A proline sits within a helix on the surface of our target, a bacterial DUF86 domain-containing protein, its ring forming part of a nonpolar patch bordered by charges.

Here is the target: MKSIQKKILTVEERIKRLKHLAQTLNSFEAYVSSARDKDVAERNIQVAIESCLDIGKILIAIHHLKEPSDNKGVFMVLAESGIIETALLKFLIPMAGTRNVLVHGYDRIDDALIYGIIQKHLPDFEQFIEQVRSHESLDGE

And here is our starting minibinder, 83 residues long: MTRYERLVEELREILGESDPTDFLELLIMTSDNFEEAFDRVLEALDRFAEENPELAEILDNPETRERIERIKKGLAAEVGEDQ

Predicted structure:
């Protein structure tokens, strides 16, 4: 599926940028002090989760799966159908609920959340993509 | 069930299924330990109250404050620590 492949590449590219950022950051305070790093993190996370939602909606349509009532339901349907593991839902569901609040700000609580995502949960995005690629028999691992 | 998961469930009971609750869940799962998670939750609740009058009414209610304190004490007691 060419449209799914394009969105997969988008997620992979944004996660690559976020991993580079995470590797260059020495501390939470370094992150808080850099408006540029905050812009990079927020924008790339937002694009990554939106692209994952788009992939899920395409898969639901292609496989004629149960139509979800909201964005959280997109990931739930994928897990129920065996496209992704249930363990990914712990991260993906609240990300789907909060994607619009991942905005640039000076609030330390927002910074803590974003910093924690790039430090701890980039693998969750990667596992989502790996499982989709495997289920759809797409190029890659 | 972990203390983090129980904290999320208690917050859902107070706030309902909502964007604030999703944000709090992410805060909890991105924290390094339970004390940090709880402190971040309290700070976020203060922000939500400042931003949303309906949440302010819920969160400034003395009964809600007592419930939050009991949640902290109850979940801390699960590791053998008291008051």
């Amino acid at each position: 599926m060419k449209s799914i492949q394009k969105k997969i590449l988008t997620v992979e590219e944004r996660i690559k940028r976020l991993k580079h950022l995470a590797q260059t950051l020495n501390s939470f305070e370094a992150y808080v002090s850099s408006a540029r790093d905050k812009d990079v993190a927020e924008r790339n996370i937002q694009v990554a989760i939106e692209s994952c939602l788009d992939i899920g909606k395409i898969l639901i349509a292609i496989h004629h799966l149960k139509e979800p009532s909201d964005n959280k339901g997109v990931f739930m349907v994928l897990a129920e159908s065996g496209i992704i593991e249930t363990a990914l839902l712990k991260f993906l569901i609240p990300m789907a609920g909060t994607r619009n609040v991942l905005v640039h700000g000076y609030d330390r609580i927002d910074d803590a959340l974003i910093y924690g995502i790039i430090q701890k949960h980039l693998p969750d995005f990667e596992q989502f993509i790996e499982q989709v690629r495997s289920h759809e028999s797409l190029d890659g691992e | 069930m972990t203390r983090y998961e129980r904290l999320v469930e208690e917050l859902r009971e107070i706030l309902g299924e909502s964007d604030p609750t999703d944000f709090l869940e992410l805060l909890i799962m991105t924290s390094d330990n339970f004390e940090e998670a709880f402190d971040r939750v309290l700070e976020a609740l203060d922000r939500f109250a400042e931003e949303n009058p309906e949440l302010a009414e819920i969160l400034d209610n003395p009964e809600t404050r007592e419930r939050i304190e009991r949640i902290k004490k109850g979940l801390a007691a699960e590791v053998g620590e008291d008051q």

Every structure and every effect on binding that follows comes from computation, not experiment.

That proline is the target's Pro94. The binder's second helix lies across it, with Leu26 reaching target Phe91, Pro94, Met95, Thr98 and Leu113. Around the edge, binder Glu5, Asp22 and Asp32 pair with target lysines. We compare each design with the best so far, the reference, beginning with this one.

The first design changes binder Glu25 to Leu and Glu43 to Tyr, and is predicted to engage the target far less strongly than the reference. Glu25 rested against target Pro94, and Glu43, on the third helix, against target Ile109. The variant cannot be placed reliably, so we cannot tell which replacement matters.

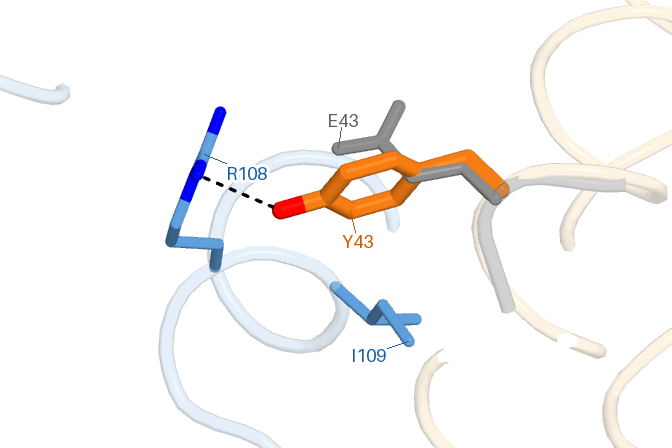
Binder Glu43 to Tyr beside target Arg108 and Ile109, with the old side chain gray, the new one orange and target residues blue. The close-ups each come from a single predicted structure, whose polar contacts are dashed; the description keeps to bonds found in a majority of the models.

Next we change binder Phe23 to Tyr, on the second helix. Against the target, this design is expected to perform worse than the reference. The phenylalanine lay against target Val101, Ile109 and Leu113, and with tyrosine no dependable binding mode emerges. Perhaps, in this setting, the added hydroxyl finds no partner.

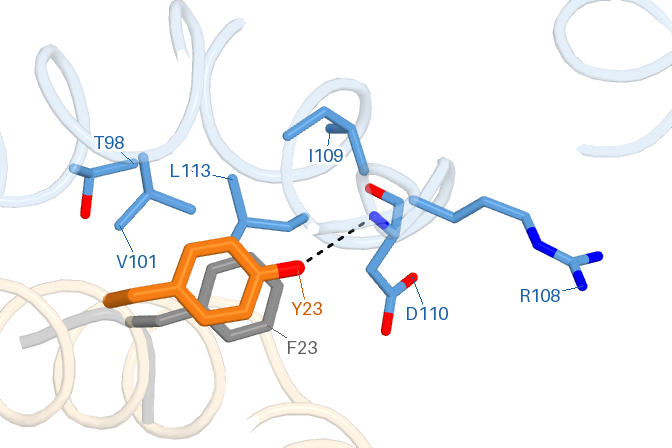
Binder Phe23 to Tyr among target Val101, Ile109, Asp110 and Leu113.

Now take Glu5 to Phe, Leu26 to Ala and Leu27 to Arg in the binder: likely a far poorer binder, by prediction. Its position is uncertain, but the substitutions remove the acid paired with target Lys90, shrink the central leucine, and put a charge beside target Ile109 and Leu113. Any of these could hurt.

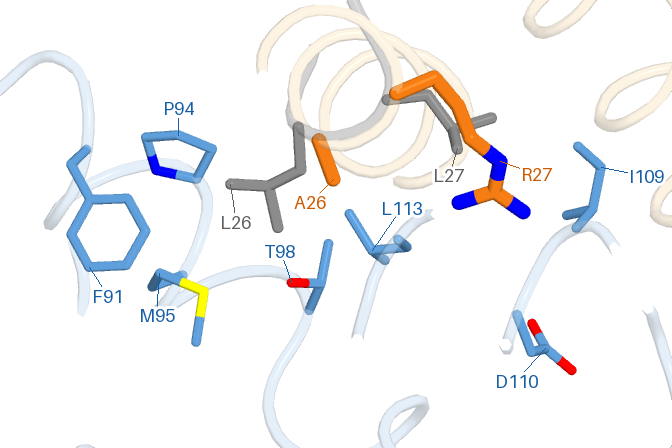
Binder Leu26 to Ala and Leu27 to Arg, laid onto the reference pose, near target Phe91, Pro94, Ile109 and Leu113.

Changing binder Ala44 to Val, on the third helix, appears highly detrimental to predicted binding. The alanine only grazes target Ile109, and the variant has no settled placement. So light a contact does not explain the loss, though a branched side chain may crowd this spot or strain the helix.

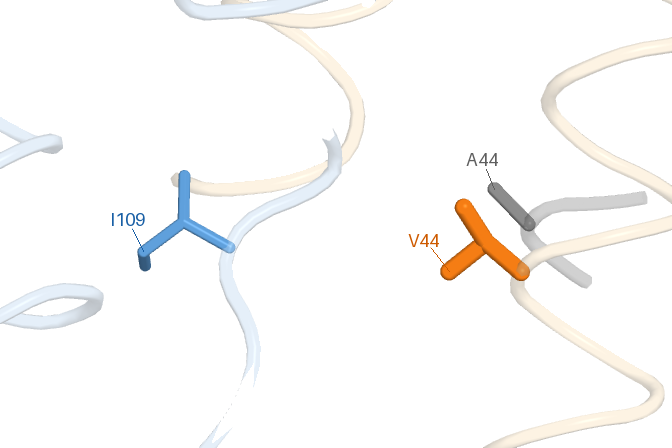
Binder Ala44 to Val beside target Ile109.

We turn to binder Asp19 to Glu, on the second helix. The computed verdict is an improved binder. Aspartate hardly reached target Gly97 and Thr98, whereas glutamate, one carbon longer, settles against Thr98. Farther along, binder Met29 gains packing and a backbone hydrogen bond with target His121, suggesting that the helix seats better. This becomes the reference.

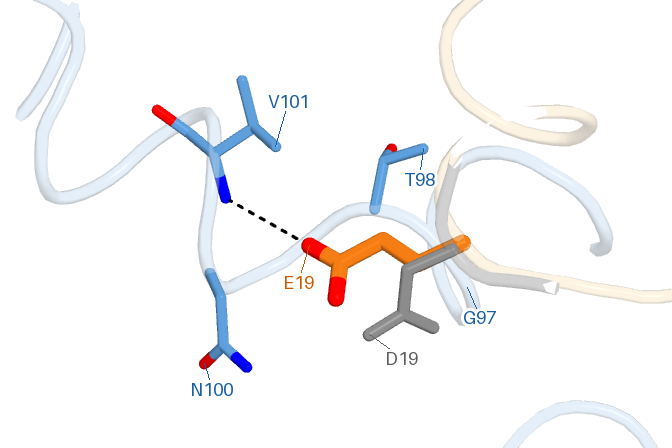
Binder Asp19 to Glu near target Gly97, Thr98 and Val101.

With Glu17 to Ile, Phe23 to Tyr and Arg47 to Ala, the binder is predicted to engage far less strongly than the new reference. Glu17, in a loop, only brushed target Lys72, and Phe23 covered nonpolar surface, while Arg47 formed salt bridges with target Asp107 and Asp110. Losing those bridges is a plausible cost, but we have no trustworthy pose to inspect.

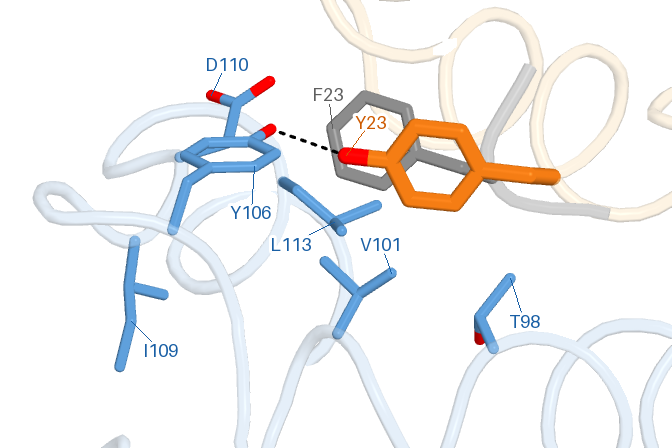
Binder Phe23 to Tyr with target Val101, Tyr106, Ile109 and Leu113.

A design with binder Thr30 to Glu and Asp32 to Glu is expected to perform far worse than the reference. Thr30 sat against target Gly116 and Ile117, and Asp32, in the following loop, paired with target Lys120. The new arrangement is unresolved, but a long, charged side chain may fit badly so near the target's backbone.

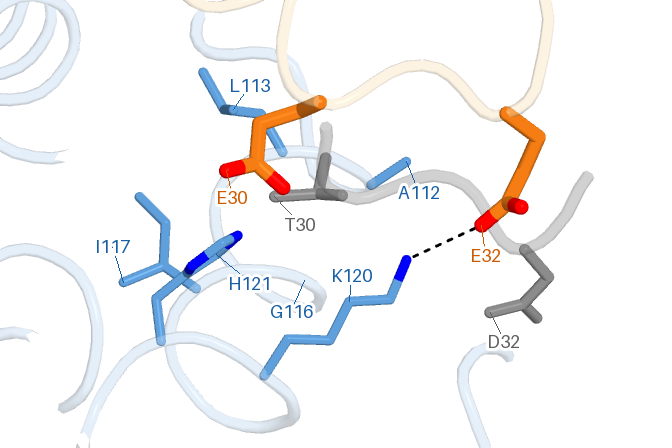
Binder Thr30 to Glu and Asp32 to Glu near target Gly116, Ile117 and Lys120.

Consider Ser18 to Gly, Glu25 to Gln and Thr30 to Ser in the binder: likely a better binder, the prediction says. Loop position 18, previously without a steady contact, now skims target Lys72. Gln25 stays on target Pro94 and adds a hydrogen bond to the backbone of target Lys90, which an amide can donate and a carboxylate cannot. Ser30 keeps target Gly116 but lets go of Ile117. We cannot divide the credit, and all three enter the reference.

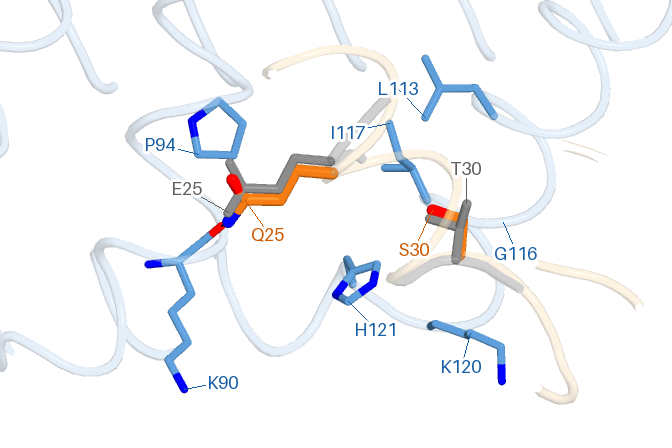
Binder Thr30 to Ser and Glu25 to Gln with target Lys90, Pro94 and Gly116.

Changing binder Glu19 to Ala, Leu26 to Lys and Arg40 to Ala appears severely detrimental to modelled binding. Glu19 touched target Thr98, Arg40 lay on target Ile109 and Ala112, and Leu26 filled the nonpolar centre. No convincing complex emerges. Burying a lysine is the obvious suspect, though both truncations may contribute.

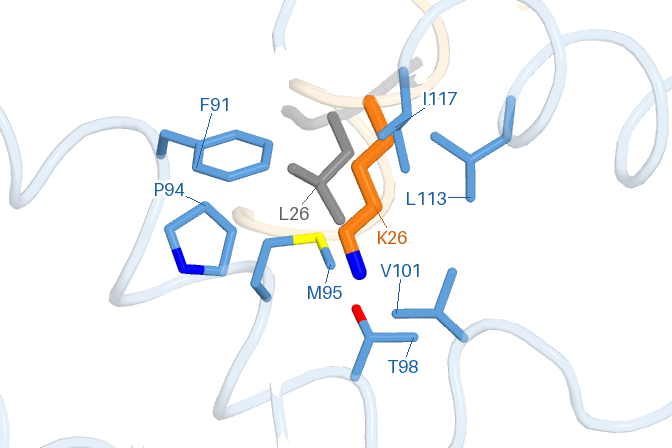
Binder Leu26 to Lys, laid onto the reference pose, among target Phe91, Pro94, Met95 and Leu113.

For binder Asp32 to Glu with Glu43 to Val, the computed verdict is a roughly equivalent binder. Glu32 loses the salt bridge to target Lys120, Val43 maintains contact with target Ile109, and binder Glu19 slips off target Thr98. These edge contacts seem to have some give. We keep the reference.

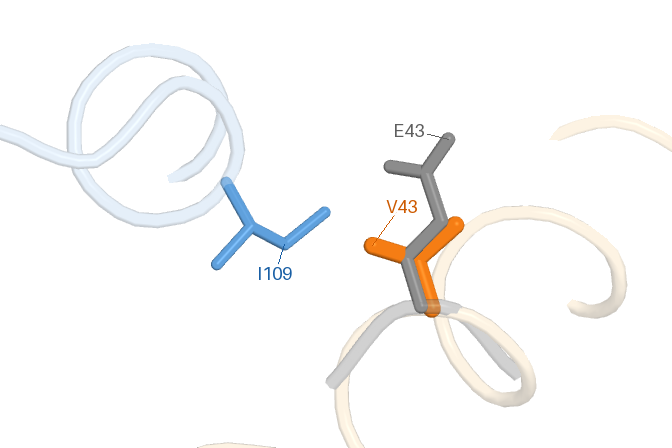
Binder Glu43 to Val beside target Ile109.

With Ser30 to Thr and Arg40 to Glu, the binder is predicted to engage much less strongly than the reference. Thr30 regains target Ile117, while Glu40 holds target Ile109 but loses Ala112. Binder Ser31 adds a backbone hydrogen bond to target Lys120, and binder Glu43 a salt bridge to target Arg108. The contacts hardly explain the loss, although reversing a charge near the target's aspartates may be unfavorable.

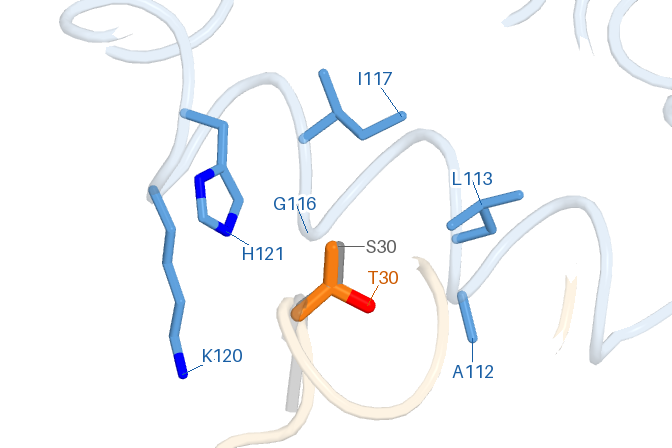
Binder Ser30 to Thr near target Gly116, Ile117 and Lys120.

The design carrying binder Leu26 to Met and Met29 to Phe is expected to perform far worse than the reference. Met26 reaches target Ile117 but gives up Thr98 and Leu113. Phe29 retains target Lys90 and the backbone hydrogen bond to target His121, yet no longer nestles against Phe91 or His121. Binder Glu19 also leaves target Thr98. Both replacements are nonpolar, so shape probably matters here.

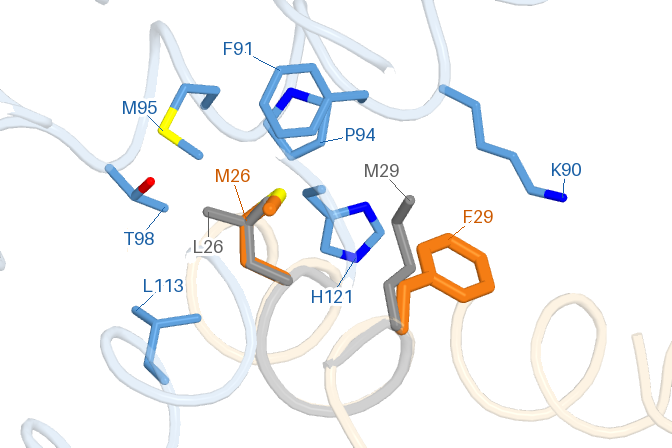
Binder Leu26 to Met and Met29 to Phe among target Phe91, Thr98, Leu113 and His121.

Now Arg40 to Val in the binder: likely a poorer binder than the reference, as modelled. Arginine stretched across target Ile109 and Ala112, whereas valine scarcely meets Ile109. The position may benefit from reach, positive charge or both, which would also fit the designs containing alanine and glutamate here.

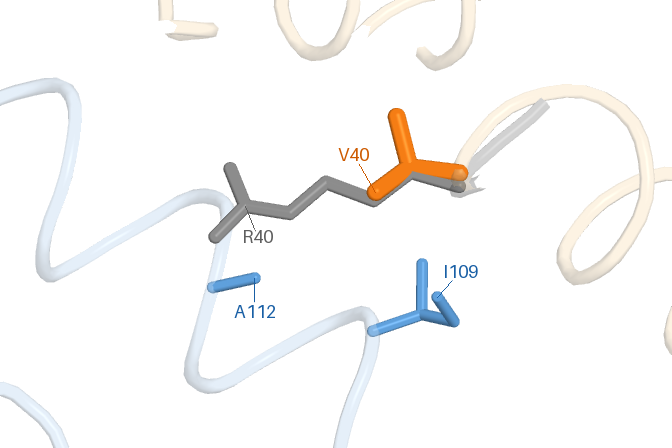
Binder Arg40 to Val beside target Ile109 and Ala112.

Changing binder Glu5 to Asp and Phe23 to Tyr appears beneficial to predicted binding. Asp5, on the first helix, preserves the salt bridge with target Lys90. Tyr23 still lies on target Ile109 and Leu113, and now hydrogen bonds to both the backbone and side chain of target Asp110. Binder Ser30 gains packing on target Leu113 and a hydrogen bond to its backbone, while binder Arg47 replaces Leu27 and Arg40 against target Ile109.

Recall that tyrosine alone fared worse earlier. The intervening substitutions may let its hydroxyl find a partner, or Asp5 may be helping. Both join the reference.

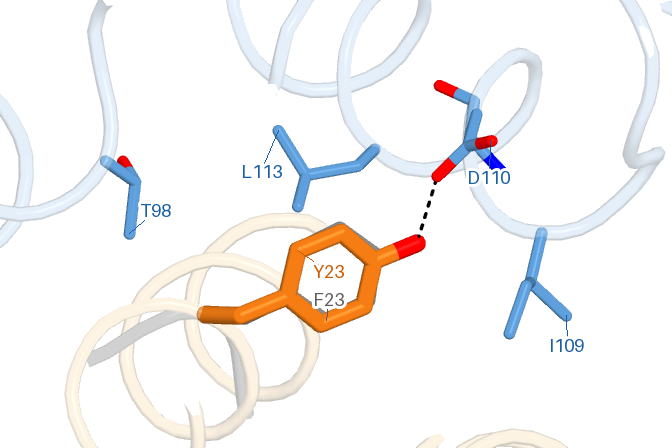
Binder Phe23 to Tyr with target Ile109, Asp110 and Leu113.

For binder Leu55 to Ile, on the fourth helix, the computed verdict is an essentially equivalent binder. Neither side chain makes a lasting contact with the target. Elsewhere, target Ile109 regains binder Leu27 and loses binder Tyr23 and Arg47, with no evident net effect. The reference stays.

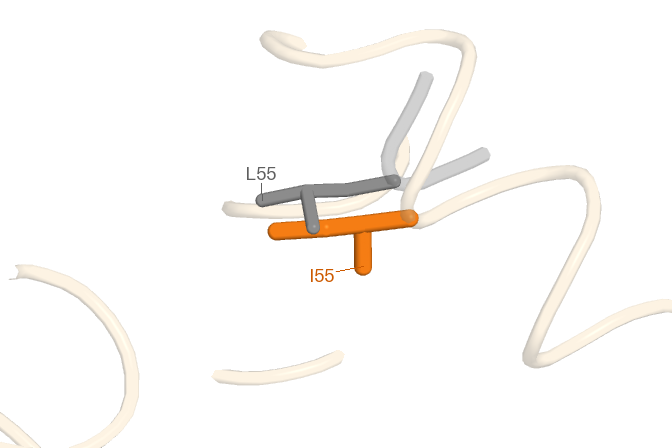
Binder Leu55 to Ile, with no target residue close enough to draw.

With Gln25 to Phe, the binder is predicted to engage far less strongly than the reference. The ring still meets target Pro94 but cannot hydrogen bond to the backbone of target Lys90. Binder Tyr23 also loses target Ile109, while binder Glu19 gains a hydrogen bond to the backbone of target Val101. This single substitution suggests that position 25 needs a polar group as well as packing.

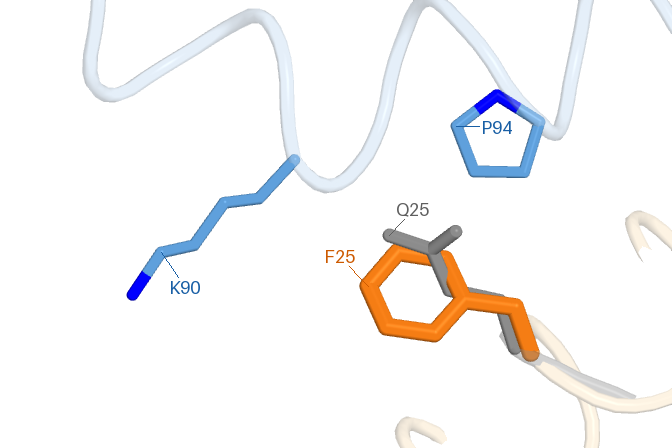
Binder Gln25 to Phe beside target Lys90 and Pro94.

A design with binder Gln25 to Trp, Ser31 to Glu and Arg47 to Asn is expected to perform far worse than the reference. It cannot be positioned with confidence. Ser31 only brushed target Lys120, so the likelier costs are losing the glutamine's hydrogen bond and the arginine's salt bridges to target Asp107 and Asp110.

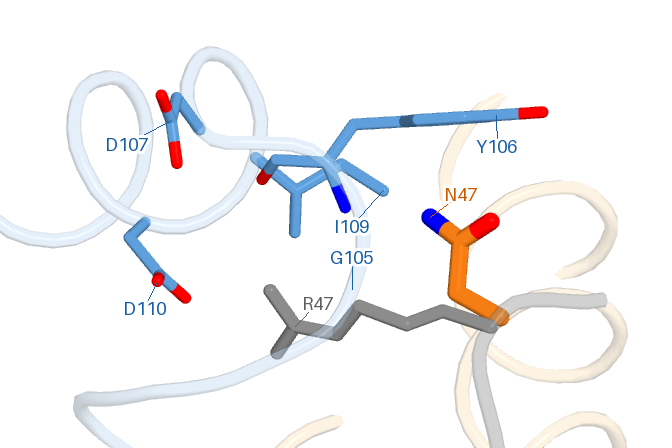
Binder Arg47 to Asn near target Asp107, Ile109 and Asp110.

Take Glu17 to Pro and Glu66 to Ala in the binder: likely on par with the reference, by prediction. Proline gives up a glancing contact with target Lys72, and position 66, on the fifth helix, has no steady target contact either way. Neither substitution is kept.

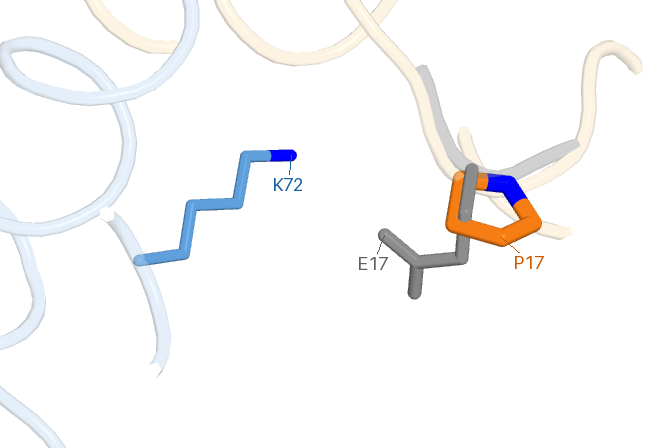
Binder Glu17 to Pro near target Lys72.

Our best design therefore carries Glu5 to Asp, Ser18 to Gly, Asp19 to Glu, Phe23 to Tyr, Glu25 to Gln and Thr30 to Ser. It is predicted to bind far better than the start, with a confidently modelled interface.

Here is its sequence: MTRYDRLVEELREILGEGEPTDYLQLLIMSSDNFEEAFDRVLEALDRFAEENPELAEILDNPETRERIERIKKGLAAEVGEDQ

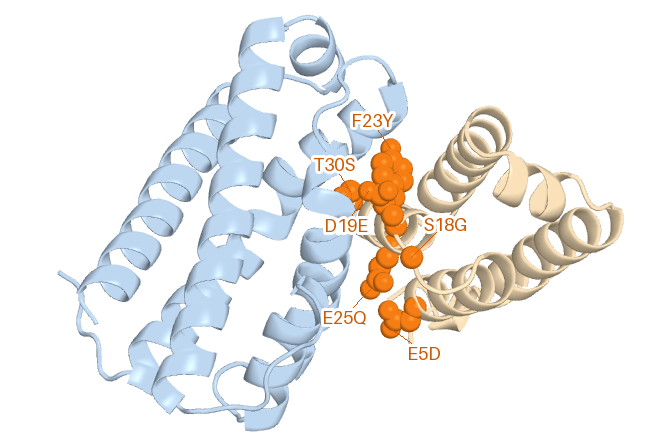
The whole final complex, with the target pale blue, the binder pale orange and side chains that differ from the start as orange spheres.

So what does this target want? The predictions favor a helix with a well-fitted nonpolar centre: binder Leu26 on the patch around target Pro94, binder Leu27 on target Leu113, and binder Met29 against target Phe91 and His121. Around that, they favor side chains that both pack and hydrogen bond, with binder Gln25, Tyr23 and Ser30 reaching the target's backbone at Lys90, Asp110 and Leu113 respectively. All three arrived alongside other substitutions, and tyrosine's value seems to depend on its setting.

At the rim, they favor glutamate over aspartate at binder position 19 and an arginine at 40. Charges are complementary, with binder Asp5, Asp22 and Asp32 facing target Lys90, Lys72 and Lys120, and binder Arg47 facing target Asp107 and Asp110.

The clearest things to avoid in the binder are phenylalanine at 25 and valine at 40 or 44. Combined substitutions also warn, less directly, against shrinking, charging or reshaping the nonpolar centre, putting glutamate at 30, or removing Arg47.